# An antibody Fv against the lipoprotein LolB

The target is the outer-membrane lipoprotein LolB from a Porticoccaceae bacterium: MRNGLRVSLIFLLLLSGCLTQNTQEEQNEQKINIFSNQNWTIRSKISFSNSEEQGFATLKWRQRKDNHYIDLKFPLNKKIFISGDNKISKISHNDQNHIFETEHAAQKLVGLSLPFSNLKWWIKGMQVPNKPTTELLVDENKLTKEFSQDGWIIQLDDYKNINDQLLPMKIAMRGQKNWLILKILSWEF

The starting Fv is: VH: EVQLVESGGSVVQPGRALRLSCAASGITISDNSMYWVRQAPGKGLEWLGVIYSDSGFIYYADSVKGRFTISRDNSKNTLYLQMNSLRIEDTAVYYCAKDPYYKSRNNGYEGVWGQGTTVTVSS VL: QSVLTQPRSVSGSPGQSVTISCTGTSSDVGDFSSLSWYQQHPGKAPKFMIYDVKNRHSGVPDRFSGSKSGNTASLIISGLQAEDEADYYCSSKTIGPFMVFGGGTQLTVL

Predicted complex (target, then binder):
């Protein structure tokens, strides 16, 4: 059984009988797409604003368990490749490779001080586990529209049914002075 | 049971400063996004800015950015609007509000407006 | 000036239905937007009616409903009653934390 509190109450109520009715609105409001597949690929148009510029690019992000392969194509045929694991990544420029800590990948890609470990969850429309969440908004279809974590506002829109999961096709992430917007073209598993 | 009470509105001359207070009861200011909104005589509503819950990030409308400052004192459960360099066009009823968009631990999706406090800027 | 356009006034007779529109750009009403509606009687503070397009605030009668199509949100009031005579405002929370209000609509119940 999942949703431990509600399952515990239902299980207790099979023993005593009263908790299945009590949290439908809360369960609905807190329902988040459960995305357990560790292998996925997205293709997206992105736009961003960092401290120096605004820009746009096309993104291909392939995730295979703890390994990522990220291709960004900017205007005028500028390209960035990043690959790595949860700790160490490599960026490839002009036949030269540079090693860096994975947590700084968003800085290398688009100049944003957005922790990569958070980005991996937010790009799926999910809250980072075990971190406080505020400003939570859930729509009438029980889908998350907005939440805030670590000083970022995460907004989700245009959910589509893909492999029996509802996944957002539009994602906005806004910090105090910076933002990143994804208009996702495809999810593949 | 949830109440927001604004105070500090008065008649002041242009160029002066004024601080408004919004005392909250039945909700915790730090758990909620809190807005300031004003309404000039005979006019519509104008959003002035927001302070986010525990992050404390503050965002302003362009019309007041640089002149107005939103702050809060969590120990007094009170929201503030510091208004500097007041202009005649700042004459309005000022409201604080908790919006219904975000879940609150104490109030769910209930939105609340205060009753307003009047600021008049005139010579 | 408001970036959300509402009709200046609407009217209806008791028992009829009226619709109040709120139209903006795609950045104001389109992607990531969350629309709300407010009622204000003369001399009173505004009152939340509808949040996030169609959700009624606590204590709001079900004859008030909301919808959105394209860049236009609508407040529908069915079964008009005398106490519905008031000003009605829409608002949009768009991308990020920013909010805008419409110019307001005066509803007269004939």
């Amino acid at each position: 059984m999942r949703n431990g509190l509600r399952v515990s109450l239902i299980f207790l109520l099979l023993l005593s009988g009263c908790l299945t009715q009590n949290t439908q609105e809360e369960q609905n409001e807190q329902k988040i797409n459960i995305f357990s597949n560790q292998n996925w690929t997205i293709r997206s148009k992105i736009s961003f604003s960092n401290s120096e510029e605004q820009g746009f690019a096309t993104l291909k992000w392939r995730q295979r368990k703890d390994n990522h392969y990220i291709d960004l194509k900017f205007p005028l045929n500028k390209k960035i490749f990043i690959s790595g694991d949860n700790k160490i990544s490599k960026i490839s420029h002009n036949d030269q490779n540079h090693i860096f800590e994975t947590e700084h990948a968003a800085q290398k890609l688009v100049g944003l001080s957005l922790p990569f470990s958070n980005l991996k969850w937010w790009i799926k429309g999910m809250q980072v586990p075990n971190k406080p969440t505020t400003e939570l908004l859930v729509d009438e279809n029980k889908l998350t529209k907005e939440f805030s974590q670590d000083g970022w506002i995460i907004q989700l829109d245009d959910y589509k049914n893909i492999n029996d999961q509802l996944l957002p096709m539009k994602i906005a992430m806004r910090g105090q002075k910076n933002w990143l917007i994804l208009k996702i073209l495809s999810w593949e598993f | 049971e949830v109440q927001l009470v604004e105070s500090g509105g008065s008649v002041v001359q242009p160029g002066r400063a004024l601080r408004l207070s919004c005392a909250a009861s039945g909700i915790t200011i730090s758990d909620n996004s809190m807005y300031w909104v004003r309404q000039a005589p005979g006019k519509g509503l104008e959003w002035l800015g927001v302070i986010y819950s525990d992050s404390g990030f503050i965002y302003y409308a362009d019309s007041v950015k640089g002149r107005f400052t939103i702050s809060r004192d969590n120990s007094k459960n009170t929201l503030y609007l510091q208004m500097n360099s007041l202009r005649i066009e700042d004459t309005a009823v000022y409201y604080c509000a908790k919006d219904p968009y975000y879940k609150s631990r104490n109030n769910g999706y209930e939105g609340v407006w205060g009753q307003g406090t009047t600021v008049t800027v005139s010579s | 000036q408001s970036v959300l356009t509402q009709p200046r006034s609407v009217s209806g007779s008791p028992g009829q239905s009226v619709t109040i529109s709120c139209t903006g750009t795609s950045s104001d009403v389109g992607d990531f937007s969350s629309l709300s509606w407010y009622q204000q009687h003369p001399g009173k503070a505004p009152k939340f009616m509808i949040y996030d397009v169609k959700n009624r605030h606590s204590g709001v009668p079900d004859r008030f409903s909301g919808s959105k199509s394209g860049n236009t949100a609508s407040l529908i009031i069915s079964g008009l009653q005398a106490e519905d005579e008031a000003d009605y405002y829409c608002s949009s929370k768009t991308i990020g934390p920013f909010m805008v209000f419409g110019g307001g609509t005066q509803l007269t119940v004939l």

Heavy- and light-chain residues carry the prefixes H: and L:, and target residues carry none. Numbering runs sequentially along each chain and follows no antibody scheme. All structures and outcomes here are computational predictions, not experimental measurements.

The site spans strand residues from K145 to I181, together with loops at T134–E140, G151 and G175–Q176. It mixes nonpolar side chains (L137, I153, A172, I181) with acidic (E135, E140, E146, D157) and basic ones (K145, K170, R174). Each design is made from, and compared with, the parent sequence, meaning the best found so far.

## The light-chain loops

The first design, L:F32D in CDR-L1, ranks far lower than the starting sequence. The phenylalanine lies against Q155, L156, D157, K170, I171 and A172, and its backbone hydrogen-bonds to D157. The variant cannot be placed reliably on the target, plausibly because aspartate gives up this broad packing and brings a negative charge near D157.

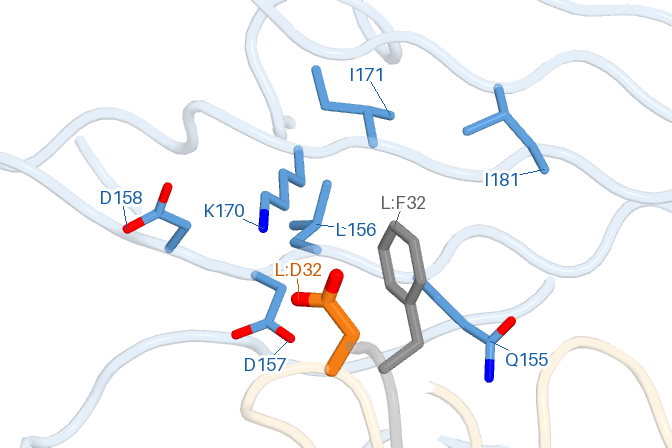
L:F32D laid onto the parent's pose near Q155–D158, K170 and I171, with the old side chain gray, the new one orange and target residues blue. The close-ups each come from a single predicted structure, whose polar contacts are dashed; the text counts only contacts that most of the models share.

With L:D52S in CDR-L2, predicted affinity falls. The aspartate forms a salt bridge with K145, whereas serine only grazes L137, V138 and E140. The pose shifts, so that L:D31 leaves K170 for K145 and comes near the like-charged D139, while L:F32 loses Q155. The original ion pair may help hold the light chain in register.

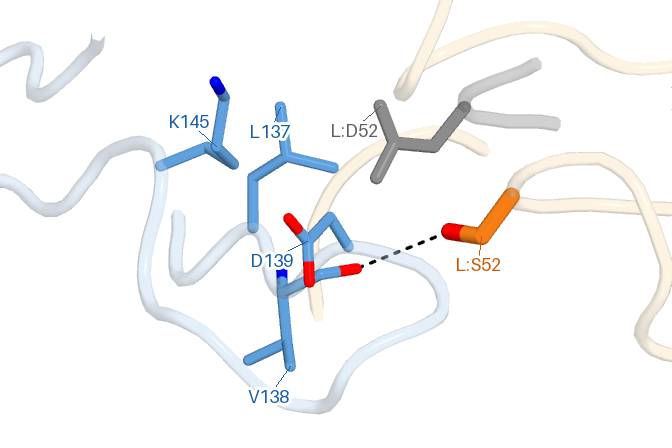
L:D52S with target residues L137, V138, D139 and K145.

L:G96V in CDR-L3 scores far below the parent sequence. The glycine backbone hydrogen-bonds to Q155, and with valine no dependable pose emerges. Glycine permits backbone angles that a β-branched residue resists, which may matter directly before L:P97.

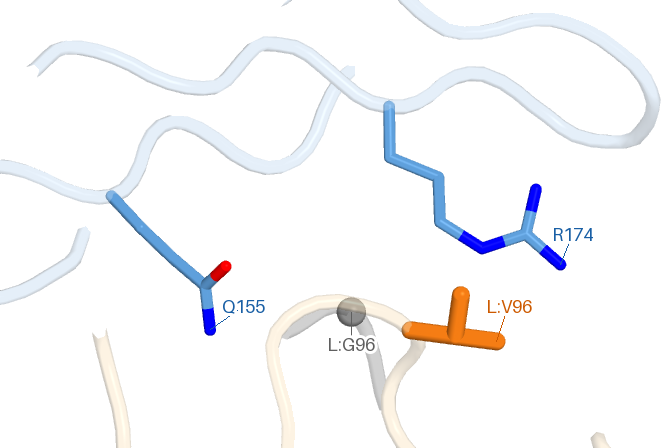
L:G96V with target residues Q155 and R174.

## CDR-H3 and the light-chain contacts

Predicted affinity increases with H:Y101M in CDR-H3. Tyrosine only brushes L136 and L137, but methionine packs against L137. A flexible, nonpolar chain probably fits this leucine better than a rigid ring does. The design becomes the parent sequence.

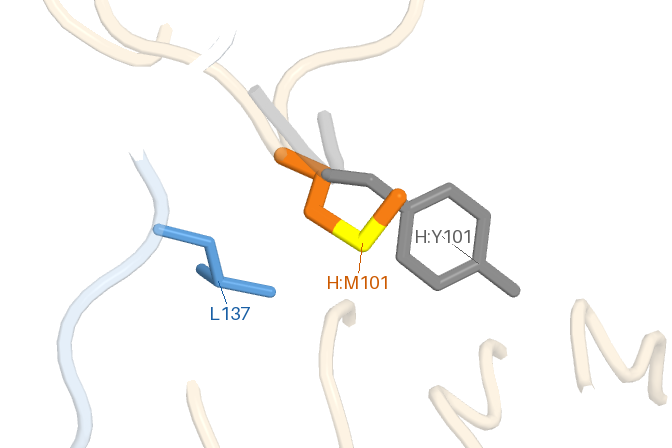
H:Y101M with target residue L137.

The change L:S33M in CDR-L1 is expected to give a much weaker binder. The serine makes a backbone hydrogen bond to K145, and the methionine variant has no credible bound arrangement. The larger side chain may displace the loop that also carries L:D31 and L:F32.

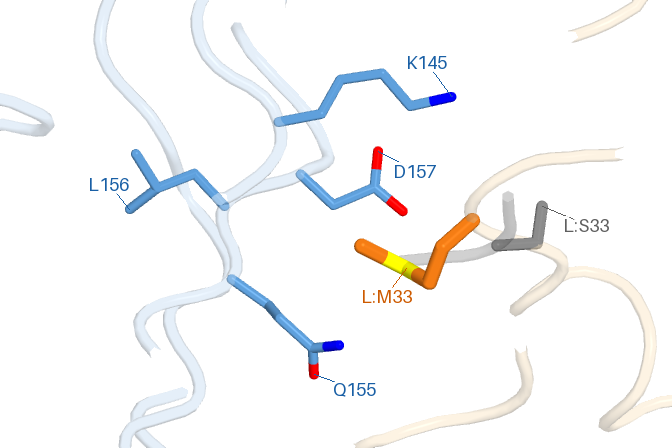
L:S33M with target residues K145 and Q155–D157.

L:F98L in CDR-L3 leaves predicted affinity essentially unchanged. The ring makes only glancing contact with R174, and leucine makes no lasting contact, while H:F57 picks up G175. The ring seems to contribute little, and the parent sequence is kept.

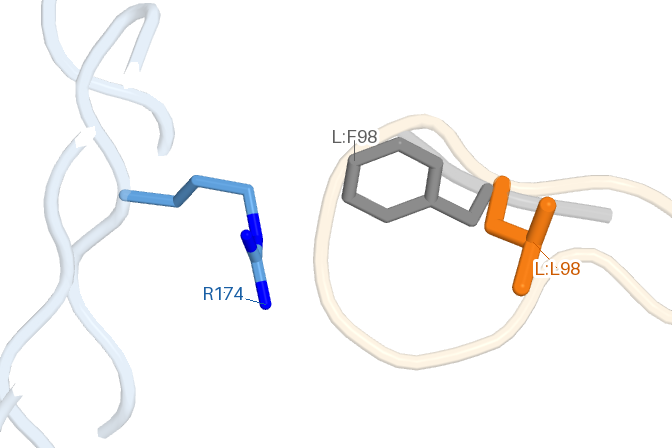
L:F98L with target residue R174.

For L:D31I in CDR-L1, predicted affinity decreases sharply. The aspartate packs against K170 and forms a salt bridge with it, despite lying near the acidic D157. Isoleucine merely skims D157; L:F32 also loses its hydrogen bond to D157, and L:D52 its packing on L137. Pairing with the lysine apparently outweighs any repulsion from D157.

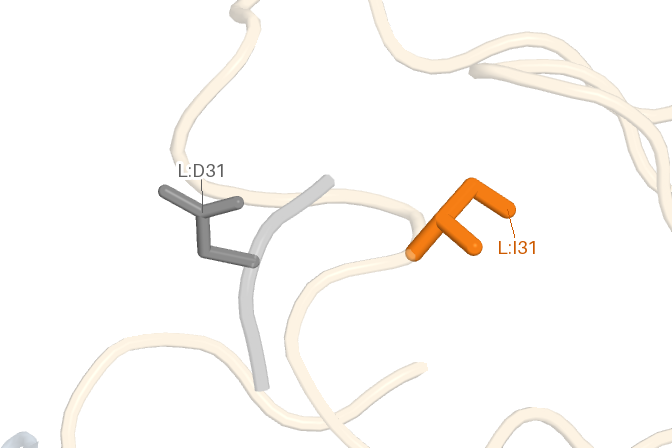
L:D31I with the old binder laid onto the new pose, where no target residue is close enough to draw.

## CDR-H2 and CDR-L3

H:Y52N in CDR-H2 ranks about level with the parent sequence and is not retained. Tyrosine rests on E135 and I153, while asparagine hardly reaches E135. Hydrogen bonds appear from the H:S33 backbone to E135 and from H:Y109 to E29, and that from L:T94 to Q155 disappears. These exchanges may offset the lost packing.

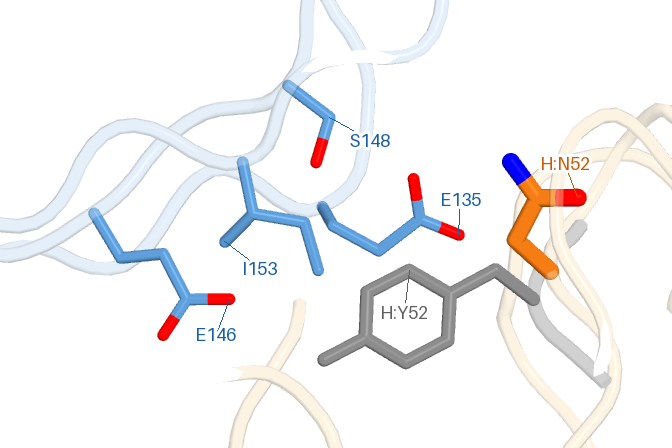
H:Y52N with target residues E135, E146, S148 and I153.

Predicted affinity holds steady with L:T94R in CDR-L3, so the parent sequence stands. The threonine's backbone hydrogen bond to Q155 gives way to a faint contact, and H:K103 gains a salt bridge with the helical residue E29. Either the lost bond matters little or the new pair compensates.

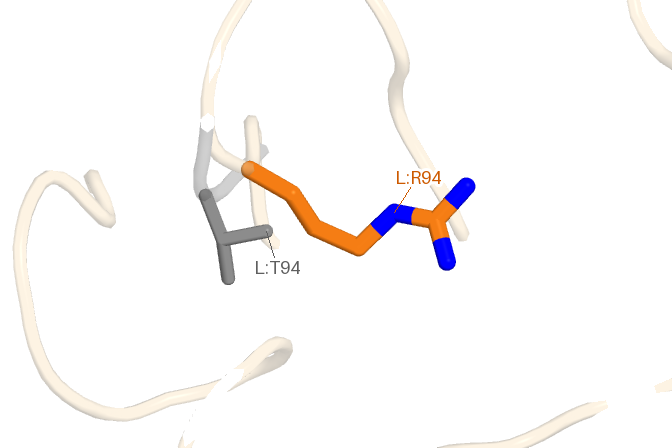
L:T94R, with no target residue near enough to be shown.

The neighbouring change L:K93Q scores far below the parent sequence. Lysine forms a salt bridge with E146, and the glutamine variant yields no trustworthy pose. Glutamine is polar and fairly long but neutral, which suggests that E146 needs a positive partner.

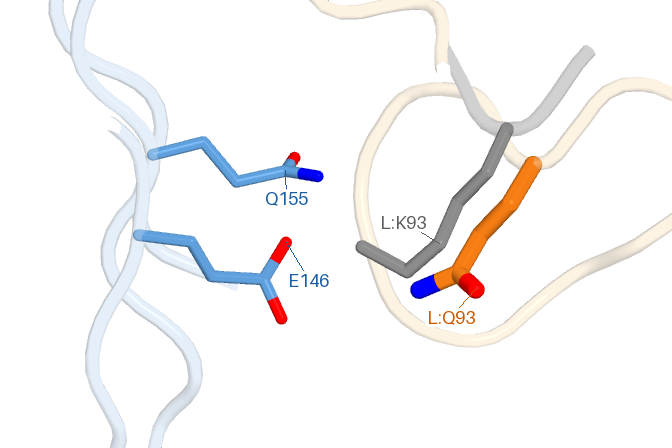
L:K93Q with target residues E146 and Q155.

## The light chain along Q155–D157 and K170

Predicted affinity falls steeply with L:F32Y. Tyrosine keeps the contacts with Q155–D157 and K170, and hydrogen-bonds to the backbone of I171, but no longer packs on I171 or A172. Elsewhere H:D54 gains T134 and L:D52 loses L137. The patch may accommodate a hydroxyl poorly, although these modest differences do not fully explain so large a drop.

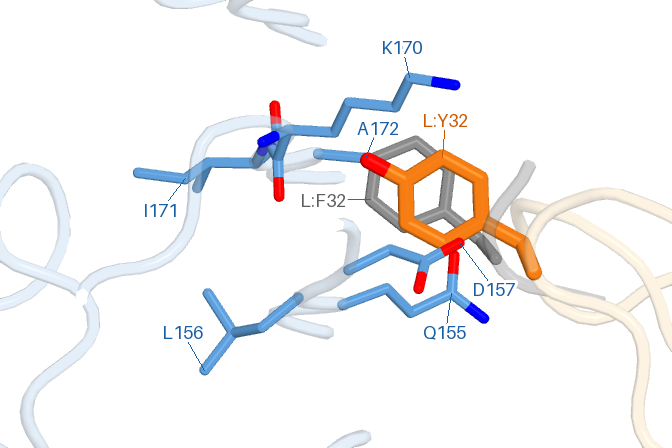
L:F32Y with target residues Q155–D157 and K170–A172.

L:D31Y ranks far lower than the parent sequence. The ring still packs against K170 but cannot form the aspartate's salt bridge, and H:Y102 loses its contacts with L137 and E146. As with isoleucine, nonpolar surface seems a poor substitute for charge.

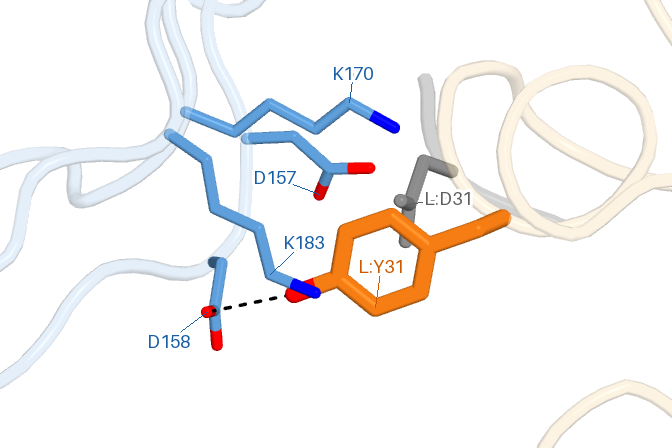
L:D31Y with target residues D157, D158, K170 and K183.

The design carrying L:G96I is expected to be a weaker binder. The backbone hydrogen bond to Q155 is lost, isoleucine only grazes R174, and L:P97 comes off I153. New contacts from the L:I95 backbone to R174 and from H:F57 to G175 apparently do not compensate. Both branched replacements thus point to a preference for glycine, though the contacts do not explain why the larger costs less.

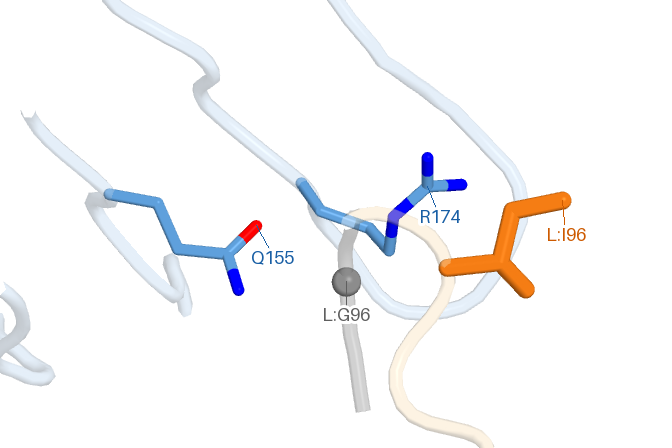
L:G96I with target residues Q155 and R174.

With L:D31E, predicted affinity decreases. Glutamate keeps the charge, but forms its salt bridge with K183 instead of K170. The penalty is smaller than for isoleucine or tyrosine, suggesting that charge matters and that aspartate's shorter reach best suits K170.

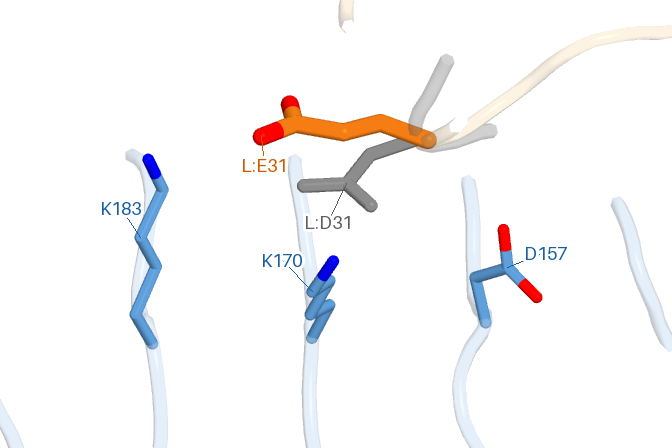
L:D31E with target residues D157, K170 and K183.

## The heavy-chain loops and CDR-L1

H:F57L in CDR-H2 scores far above the parent sequence. In the parent, the ring lies against G151 and W152. Leucine keeps G151 and trades W152 for I153 and G175, while H:Y59 gains packing on R174. The smaller aliphatic side chain probably nestles closer between the glycine-bearing loops. This design, which retains H:Y101M, becomes the parent sequence.

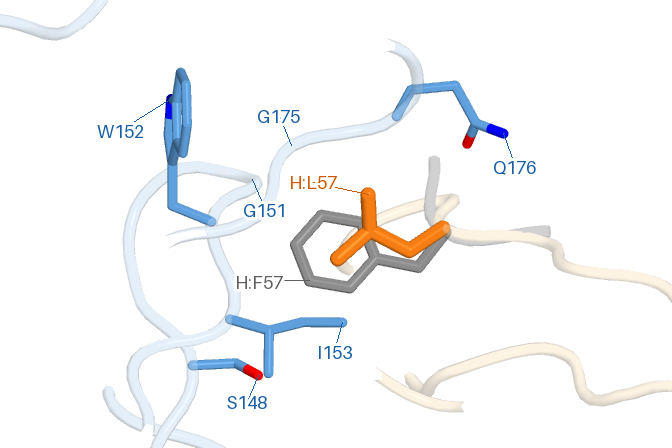
H:F57L with target residues G151, W152, I153, G175 and Q176.

H:R105F in CDR-H3 makes no appreciable difference to predicted affinity and is not carried forward. Neither side chain holds a persistent contact with the target, which probably explains why such different chemistry is tolerated.

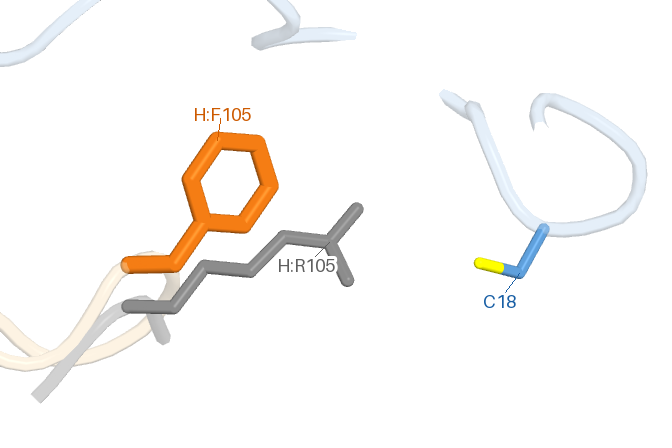
H:R105F with target residue C18.

L:F32L is expected to bind far more weakly than the parent sequence. Leucine keeps none of the ring's contacts along Q155–D157 and K170–A172. The heavy chain also rearranges: H:L57 moves from G151 to W152, H:D54 and H:S55 gain T134 and G151 respectively, and H:Y59 loses R174 and Q176. Together with the aspartate and tyrosine results, this suggests that the patch needs both the flat shape and the nonpolar character of phenylalanine.

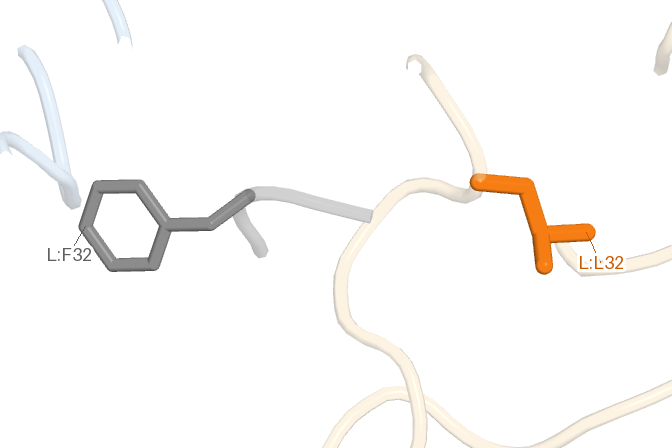
L:F32L with the old binder laid onto the new pose, where no target residue lies within drawing range.

## The interface as a whole

The best design carries H:F57L/H:Y101M, ranks far higher than the starting Fv and has a confidently predicted interface.

Its sequence is: VH: EVQLVESGGSVVQPGRALRLSCAASGITISDNSMYWVRQAPGKGLEWLGVIYSDSGLIYYADSVKGRFTISRDNSKNTLYLQMNSLRIEDTAVYYCAKDPMYKSRNNGYEGVWGQGTTVTVSS VL: QSVLTQPRSVSGSPGQSVTISCTGTSSDVGDFSSLSWYQQHPGKAPKFMIYDVKNRHSGVPDRFSGSKSGNTASLIISGLQAEDEADYYCSSKTIGPFMVFGGGTQLTVL

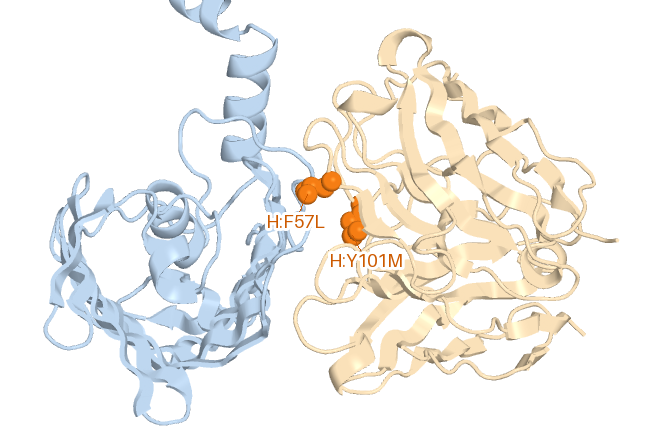
The final complex, with the target pale blue, the binder pale orange and side chains that differ from the start as orange spheres.

The predictions favor a light chain that keeps its original fit to the strands. L:F32 should stay phenylalanine, covering Q155–D157 and K170–A172, and complementary charges should pair L:D31 with K170, L:D52 with K145 and L:K93 with E146. Serine at L:33 and glycine at L:96 are preferred to the larger residues tried.

On the heavy chain, the predictions favor nonpolar, non-aromatic side chains at two positions: leucine at H:57 against G151, I153 and G175, and methionine at H:101 against L137. H:52, H:105, L:94 and L:98 each tolerate the one replacement tried. Other modelled contacts, including H:S33 and H:S53 with E135, H:Y102 with E146 and L:I95 with A172 and I181, remain untested. The changes to avoid are neutralizing the charges at L:31, L:52 or L:93, adding bulk at L:33 or L:96, and assuming that a conservative replacement is safe at L:31 or L:32.